Researcher: The target is a KTSC domain-containing protein from Granulicatella, possibly just one domain of it.

Its sequence is: MYAMNRQLKSLKLFIEIIEKGHSIEFEFNGNLYRFSHINDEYVLINYTTKNELHFKTIEEVMEAESNGLNFQKIWKKLKILSIR

The starting design, a 63-residue minibinder, is: RPRLSPEDDRLLIRWLEYRLFEDENSPPPSRVFTPEEIARLREVIIRYYGDDKDLEEDLRAFQ

Folding the sequences together gives this model.
């Protein structure tokens, strides 16, 4: 077993994985999120606050801010928990 | 997109995690995946993602 630094190195690759139909669970500031792209919309679920946001475009996602989460500003701080 | 077998799905996810967190200190793919897994990953990536230019670049990195 080897230890790998689990800090994201590329926002582009993160988004590409979502665009290809995977979902990613992550933690940020004590909140648990799931981010996915299903049925031509992006969905960001905050399991901790039970909030669900829907976006039509990646531009809307990148401009959004919710509970301090803004992907463009803080993507390196996401703690990736799982990819599905 | 077609669903993968559970074994292929787990292999794809392991590769995605490797790619997401890879840096200059990471072991090379040959230390993380067996030659059989690398050969299988090439097939799985083509089937699942198709003709995606960025992922084709990833396949070349497996040489």
């Amino acid at each position: 077993m080897y230890a790998m630094n689990r800090q994201l190195k590329s926002l582009k690759l993160f988004i590409e994985i979502i665009e290809k139909g995977h979902s990613i669970e992550f933690e940020f500031n004590g909140n648990l999120y799931r981010f996915s792209h299903i049925n031509d919309e992006y969905v960001l679920i905050n399991y901790t606050t039970k909030n669900e946001l829907h976006f039509k475009t990646i531009e809307e996602v990148m401009e959004a801010e919710s509970n301090g989460l803004n992907f463009q500003k803080i993507w390196k701080k996401l703690k990736i928990l799982s990819i599905r | 997109r077609p669903r993968l077998s559970p074994e292929d799905d787990r292999l794809l996810i392991r590769w995605l995690e490797y790619r997401l967190f890879e840096d200059e200190n990471s072991p090379p793919p040959s230390r993380v995946f067996t030659p059989e897994e690398i050969a299988r990953l090439r097939e799985v990536i083509i089937r699942y993602y198709g003709d995606d230019k960025d992922l084709e670049e990833d396949l070349r990195a497996f040489q």

What is the site like?

Modeller: It combines hydrophobic target residues, L8, L13, F14, I17, I80 and I83, with polar ones such as R6, K9, K20 and H22. The binder's first helix lays I13, L16, L20 and F21 against the hydrophobic group, while its second helix and the following loop meet target K20 and H22. All structures and binding outcomes here are computed, with no experiment behind them.

Researcher: Each round modifies the best design so far, the parent. Where does a variant with L12->S, I13->L and P27->F stand against the start?

Modeller: Far behind in predicted binding. In the first helix, S12 gives up a glancing contact with target H22, while binder L13 keeps target I83 and adds R84. Loop residue P27 rests on target Y2, but F27 only grazes target M1. Although binder R1 gains target G21 and H22, binder L16, Y48 and D52 lose their links to target I83, H22 and K20, respectively. The blame cannot be assigned to one substitution.

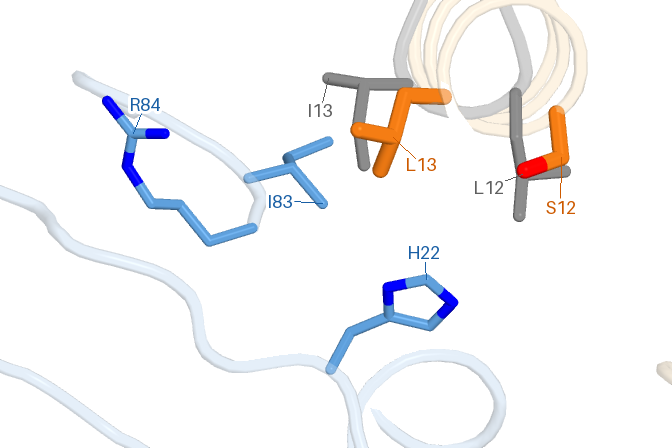
Binder I13->L and L12->S near target H22, I83 and R84, with old side chains gray, new ones orange and target residues blue. In every panel, a dashed line is a polar contact in that particular model; the text follows the consensus of the predictions, so the two can differ.

Researcher: Are L12->V, E17->Q and F21->W worth making together?

Modeller: Probably not; binding is predicted to fall sharply. In the parent, E17 forms a salt bridge with target R6, and F21 nestles among target M4, R6, Q7, L8 and I80. In the variant the pose shifts, and none of the new first-helix residues holds a steady contact. Lost charge or added bulk could each contribute.

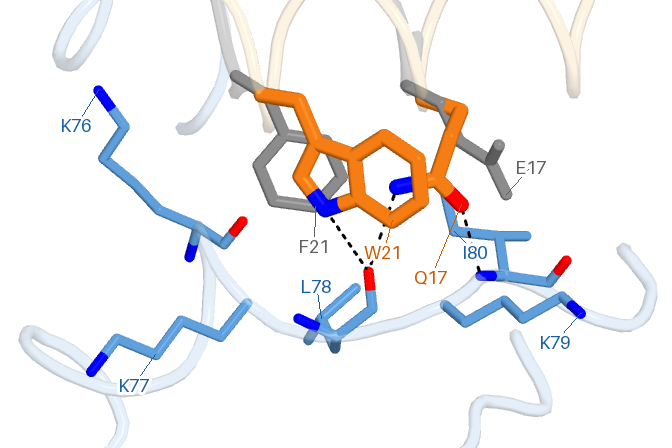
Binder F21->W and E17->Q, with the old binder laid onto the new pose, beside target K76, K77, L78, K79 and I80.

Researcher: Is E22->M an improvement or a regression?

Modeller: A large predicted regression. E22, in the loop after the first helix, only brushes target K9, yet with methionine the binder cannot be placed reliably. That faint contact does not explain so large an effect.

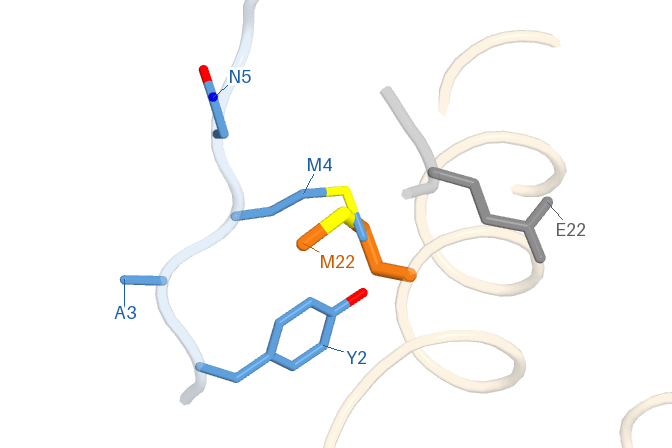
Binder E22->M, laid onto the parent's pose, near target Y2, A3, M4 and N5.

Researcher: Where does D23->E stand relative to the parent?

Modeller: Behind it, as modelled. The longer loop side chain stays against target K9 and adds a salt bridge to it, but binder E17 loses its packing against target I83. An exposed charge pair competes with water, so the new bridge may be worth little.

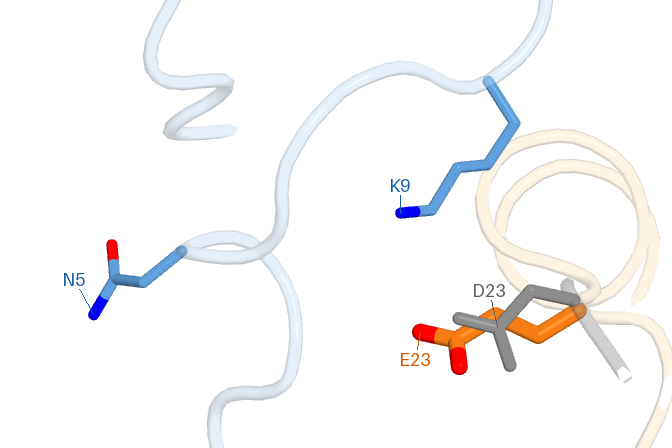
Binder D23->E with target N5 and K9.

Researcher: Would E22->A, Y49->F and D54->I be worthwhile?

Modeller: Probably not; weaker binding is expected. A22 still grazes target K9. In the second helix, F49 keeps target K20 but, lacking the hydroxyl, loses the hydrogen bond to target H22, along with the packing there. In the third helix, I54 removes a like charge near target E16. Elsewhere, binder Y48 gains a hydrogen bond to target H22, and D52 loses its bridge to target K20. These effects cannot be separated.

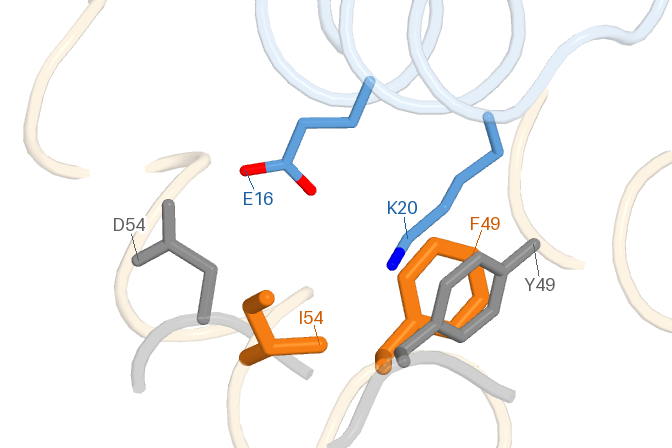
Binder Y49->F and D54->I, with the old binder laid onto the new pose, near target E16 and K20.

Researcher: Does F21->R improve binding or set it back?

Modeller: The prediction is a severe setback. The phenylalanine ring lies against target L8, I80 and their neighbours, whereas the arginine variant finds no dependable pose. A positive charge probably suits neither those hydrophobic side chains nor nearby target R6.

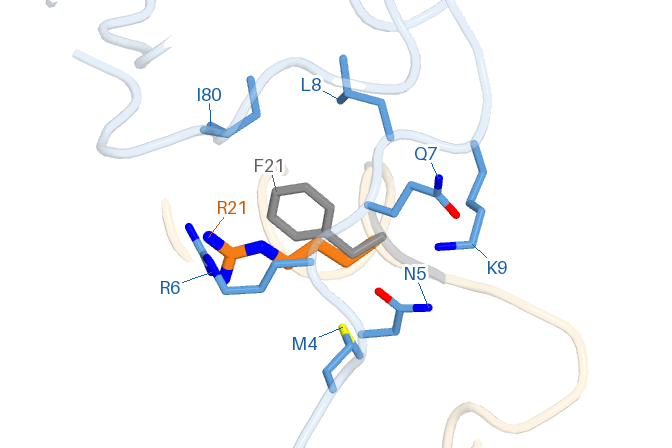
Binder F21->R, laid onto the parent's pose, with target M4, N5, R6, Q7, L8, K9 and I80.

Researcher: How does Y48->R compare with the parent?

Modeller: It comes out ahead in predicted binding. Tyrosine at this second-helix position leans on target H22; arginine instead hydrogen-bonds to the backbone of target K20. Its long reach and donor groups suit a backbone carbonyl, which may explain the gain. This variant becomes the parent.

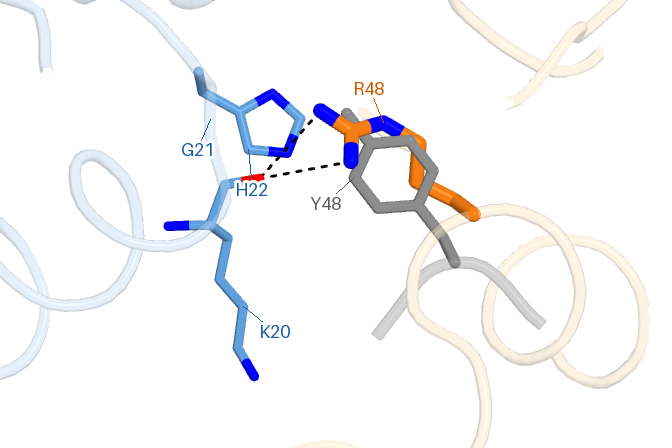
Binder Y48->R with target K20, G21 and H22.

Researcher: Is it worth adding S26->A, I46->K and R48->E?

Modeller: Probably not; a steep drop is predicted. A26 loses the loop's faint touch on target M4, and position 46 has no steady contact either way. E48 cannot donate arginine's hydrogen bond to target K20, a plausible cause, though not an isolated one. Other contacts rearrange too: binder R19 bridges to target E16 and binder E22 engages target Q7 and K9, while binder E17, F21 and D23 each lose some packing.

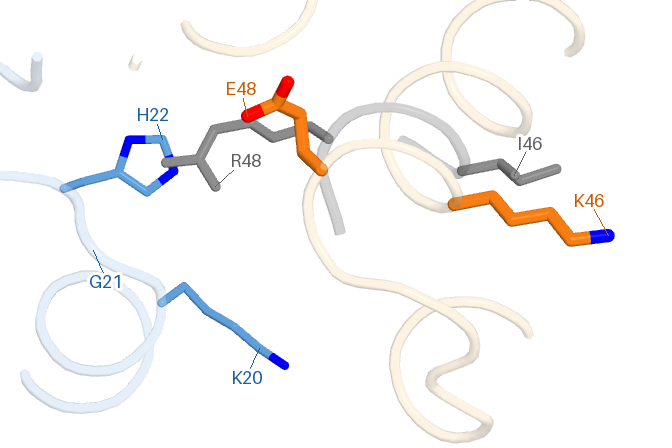
Binder R48->E and I46->K near target K20, G21 and H22.

Researcher: Is E17->Q alone an improvement or a regression?

Modeller: A large regression in computed binding. Glutamine is about the same size but neutral. The salt bridge to target R6 disappears, Q17 hydrogen-bonds to the backbone of target I83, and the binder sits differently. This suggests that the charge pair helps set the binder's orientation.

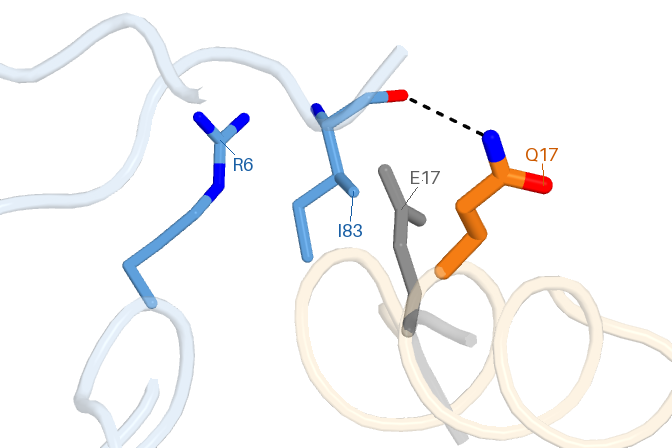
Binder E17->Q with target R6 and I83.

Researcher: Where do D52->S, K53->S and F62->R leave the design?

Modeller: Ahead of the parent, by prediction. Loop residue S52 gives up the salt bridge to target K20. In the third helix, S53 now skims that lysine and binder L55 settles against it, while position 62 has no steady contact before or after. Removing binder K53 might ease repulsion near target K20, but no substitution can be credited alone. All three are carried forward.

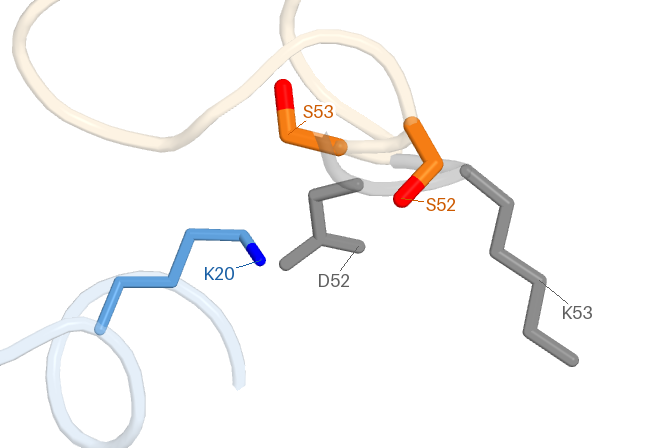
Binder D52->S and K53->S beside target K20.

Researcher: What about E17->I? Worth it?

Modeller: Probably not; binding is predicted to weaken. Isoleucine cannot pair with target R6 and only grazes target I83. Binder L55 also leaves target K20, although D23 gains a salt bridge to target K9. As with glutamine, the missing negative charge is the likely cost.

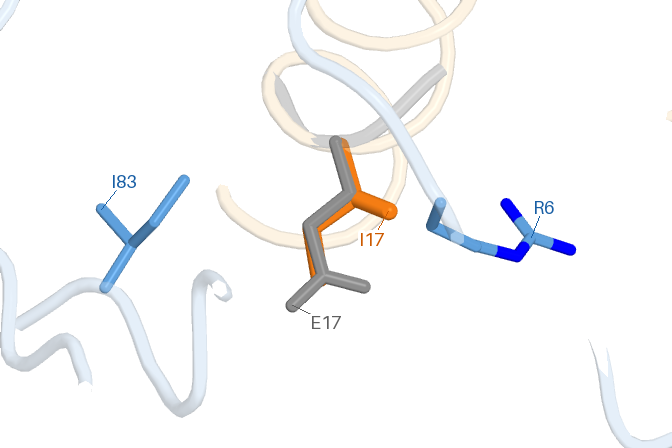
Binder E17->I with target R6 and I83.

Researcher: Is R19->Y a step forward or back?

Modeller: A step back in modelled binding. Either side chain reaches from the first helix to lie against target L13. The variant even adds packing between binder F21 and target M4, and a bridge between binder D23 and target K9, so the contacts do not account for the decline.

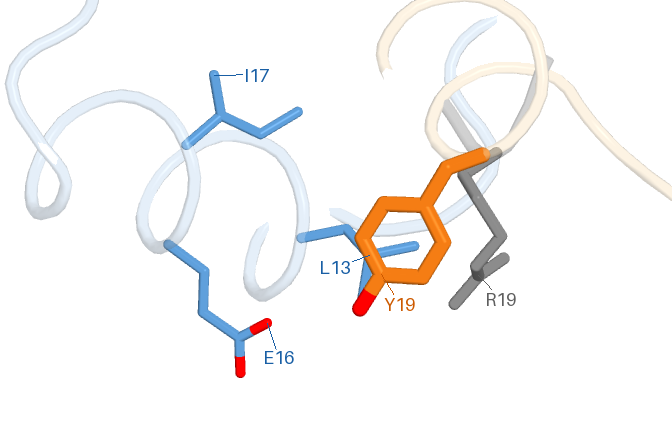
Binder R19->Y with target L13, E16 and I17.

Researcher: Where does L55->N stand?

Modeller: About level with the parent in predicted binding. Leucine rests against target K20, while the smaller, polar asparagine scarcely reaches it. That packing seems to contribute little. The parent keeps L55.

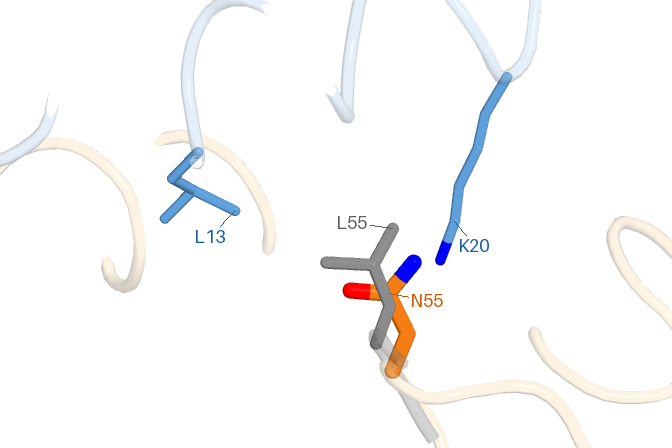
Binder L55->N near target L13 and K20.

Researcher: Would L16->V, D23->Y and D54->P pay off?

Modeller: Probably not; predicted binding falls a long way, and no trustworthy pose emerges. In the parent, L16 touches target I17, H22 and I83, D23 lies against target K9, and D54 sits near target E16. Valine shortens the reach, tyrosine adds bulk and proline constrains the backbone of the third helix. Any of them could be responsible.

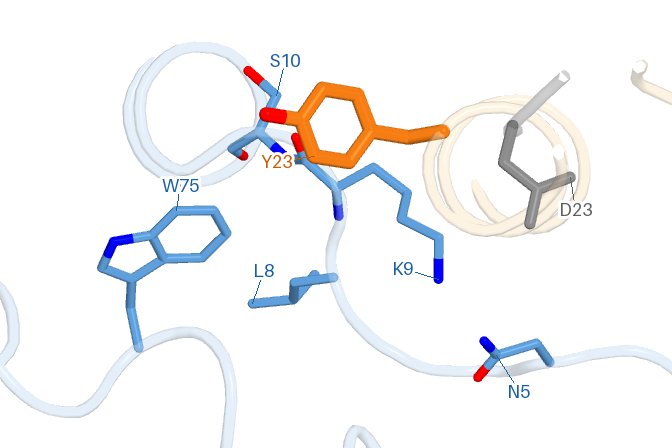
Binder D23->Y, laid onto the parent's pose, with target N5, L8, K9, S10 and W75.

Researcher: Is L55->G an improvement or a regression?

Modeller: Neither; it is predicted to perform about on par. Glycine keeps only a trace of leucine's contact with target K20, and binder D54 is no longer close to target E16. Like asparagine, it suggests that the leucine is dispensable for binding. The parent is unchanged.

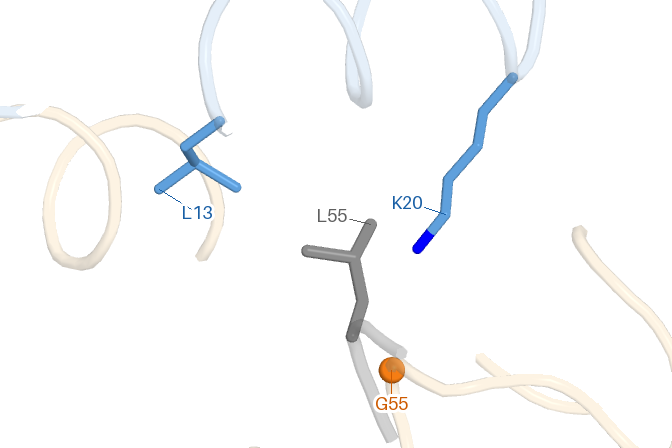
Binder L55->G near target L13 and K20.

Researcher: How does I45->F stand against the parent?

Modeller: Ahead in predicted binding, so it is kept. Neither side chain at this second-helix position touches the target steadily. However, binder D54 moves away from target E16 and forms a salt bridge with target K20, while binder Y49 and L55 lose packing against target H22 and K20, respectively. The larger ring may act indirectly, by adjusting how the binder's helices fit together.

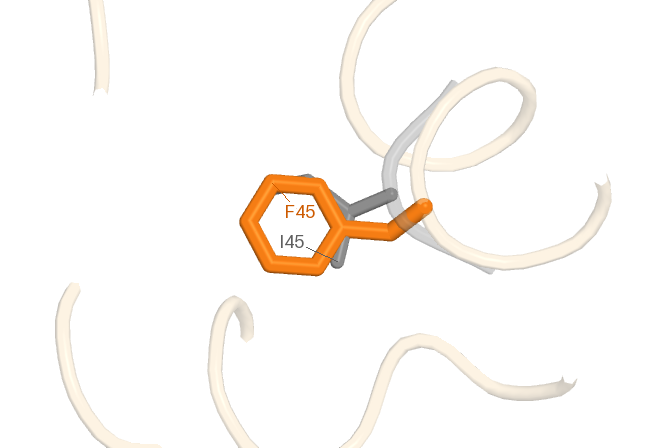
Binder I45->F, with no target residue close enough to be drawn.

Researcher: Which design is best overall?

Modeller: The one carrying I45->F, Y48->R, D52->S, K53->S and F62->R. Its predicted binding is far better than the start's, and its interface is modelled with confidence.

Its sequence is: RPRLSPEDDRLLIRWLEYRLFEDENSPPPSRVFTPEEIARLREVFIRRYGDSSDLEEDLRARQ

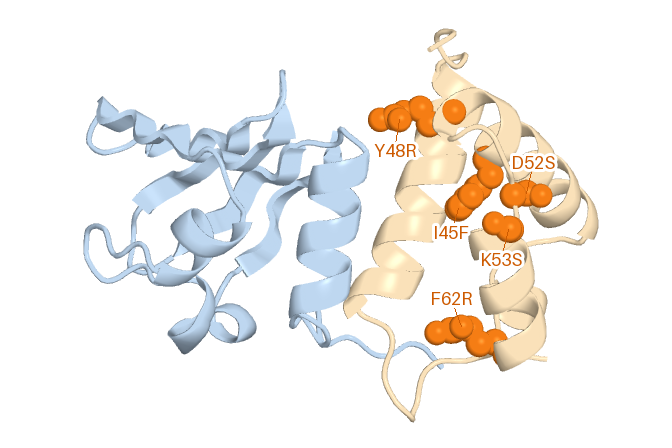
The whole final complex, with the target pale blue, the binder pale orange and side chains that differ from the start as orange spheres.

Researcher: What does this target want from a binder?

Modeller: The predictions favor a hydrophobic face on the first helix: I13 and L16 against target I83, L20 among target L8, L13, F14 and I17, and phenylalanine at 21 against target L8 and I80. The case for L20 rests on contacts alone. Alongside, they favor glutamate at 17 to pair with target R6, and keeping binder R19, E22 and D23.

Around target K20 and H22, they favor binder R48 donating to the lysine's backbone, Y49 hydrogen-bonding to the histidine and D54 pairing with the lysine's charge, with F45 apparently helping indirectly. Binder position 55 tolerates smaller residues.

They argue against neutralizing binder position 17, putting arginine at 21 or methionine at 22 and, less certainly, placing an acid at 48. An extra salt bridge is not enough reason to keep a substitution, since every variant that gains one to target K9 is predicted to bind worse.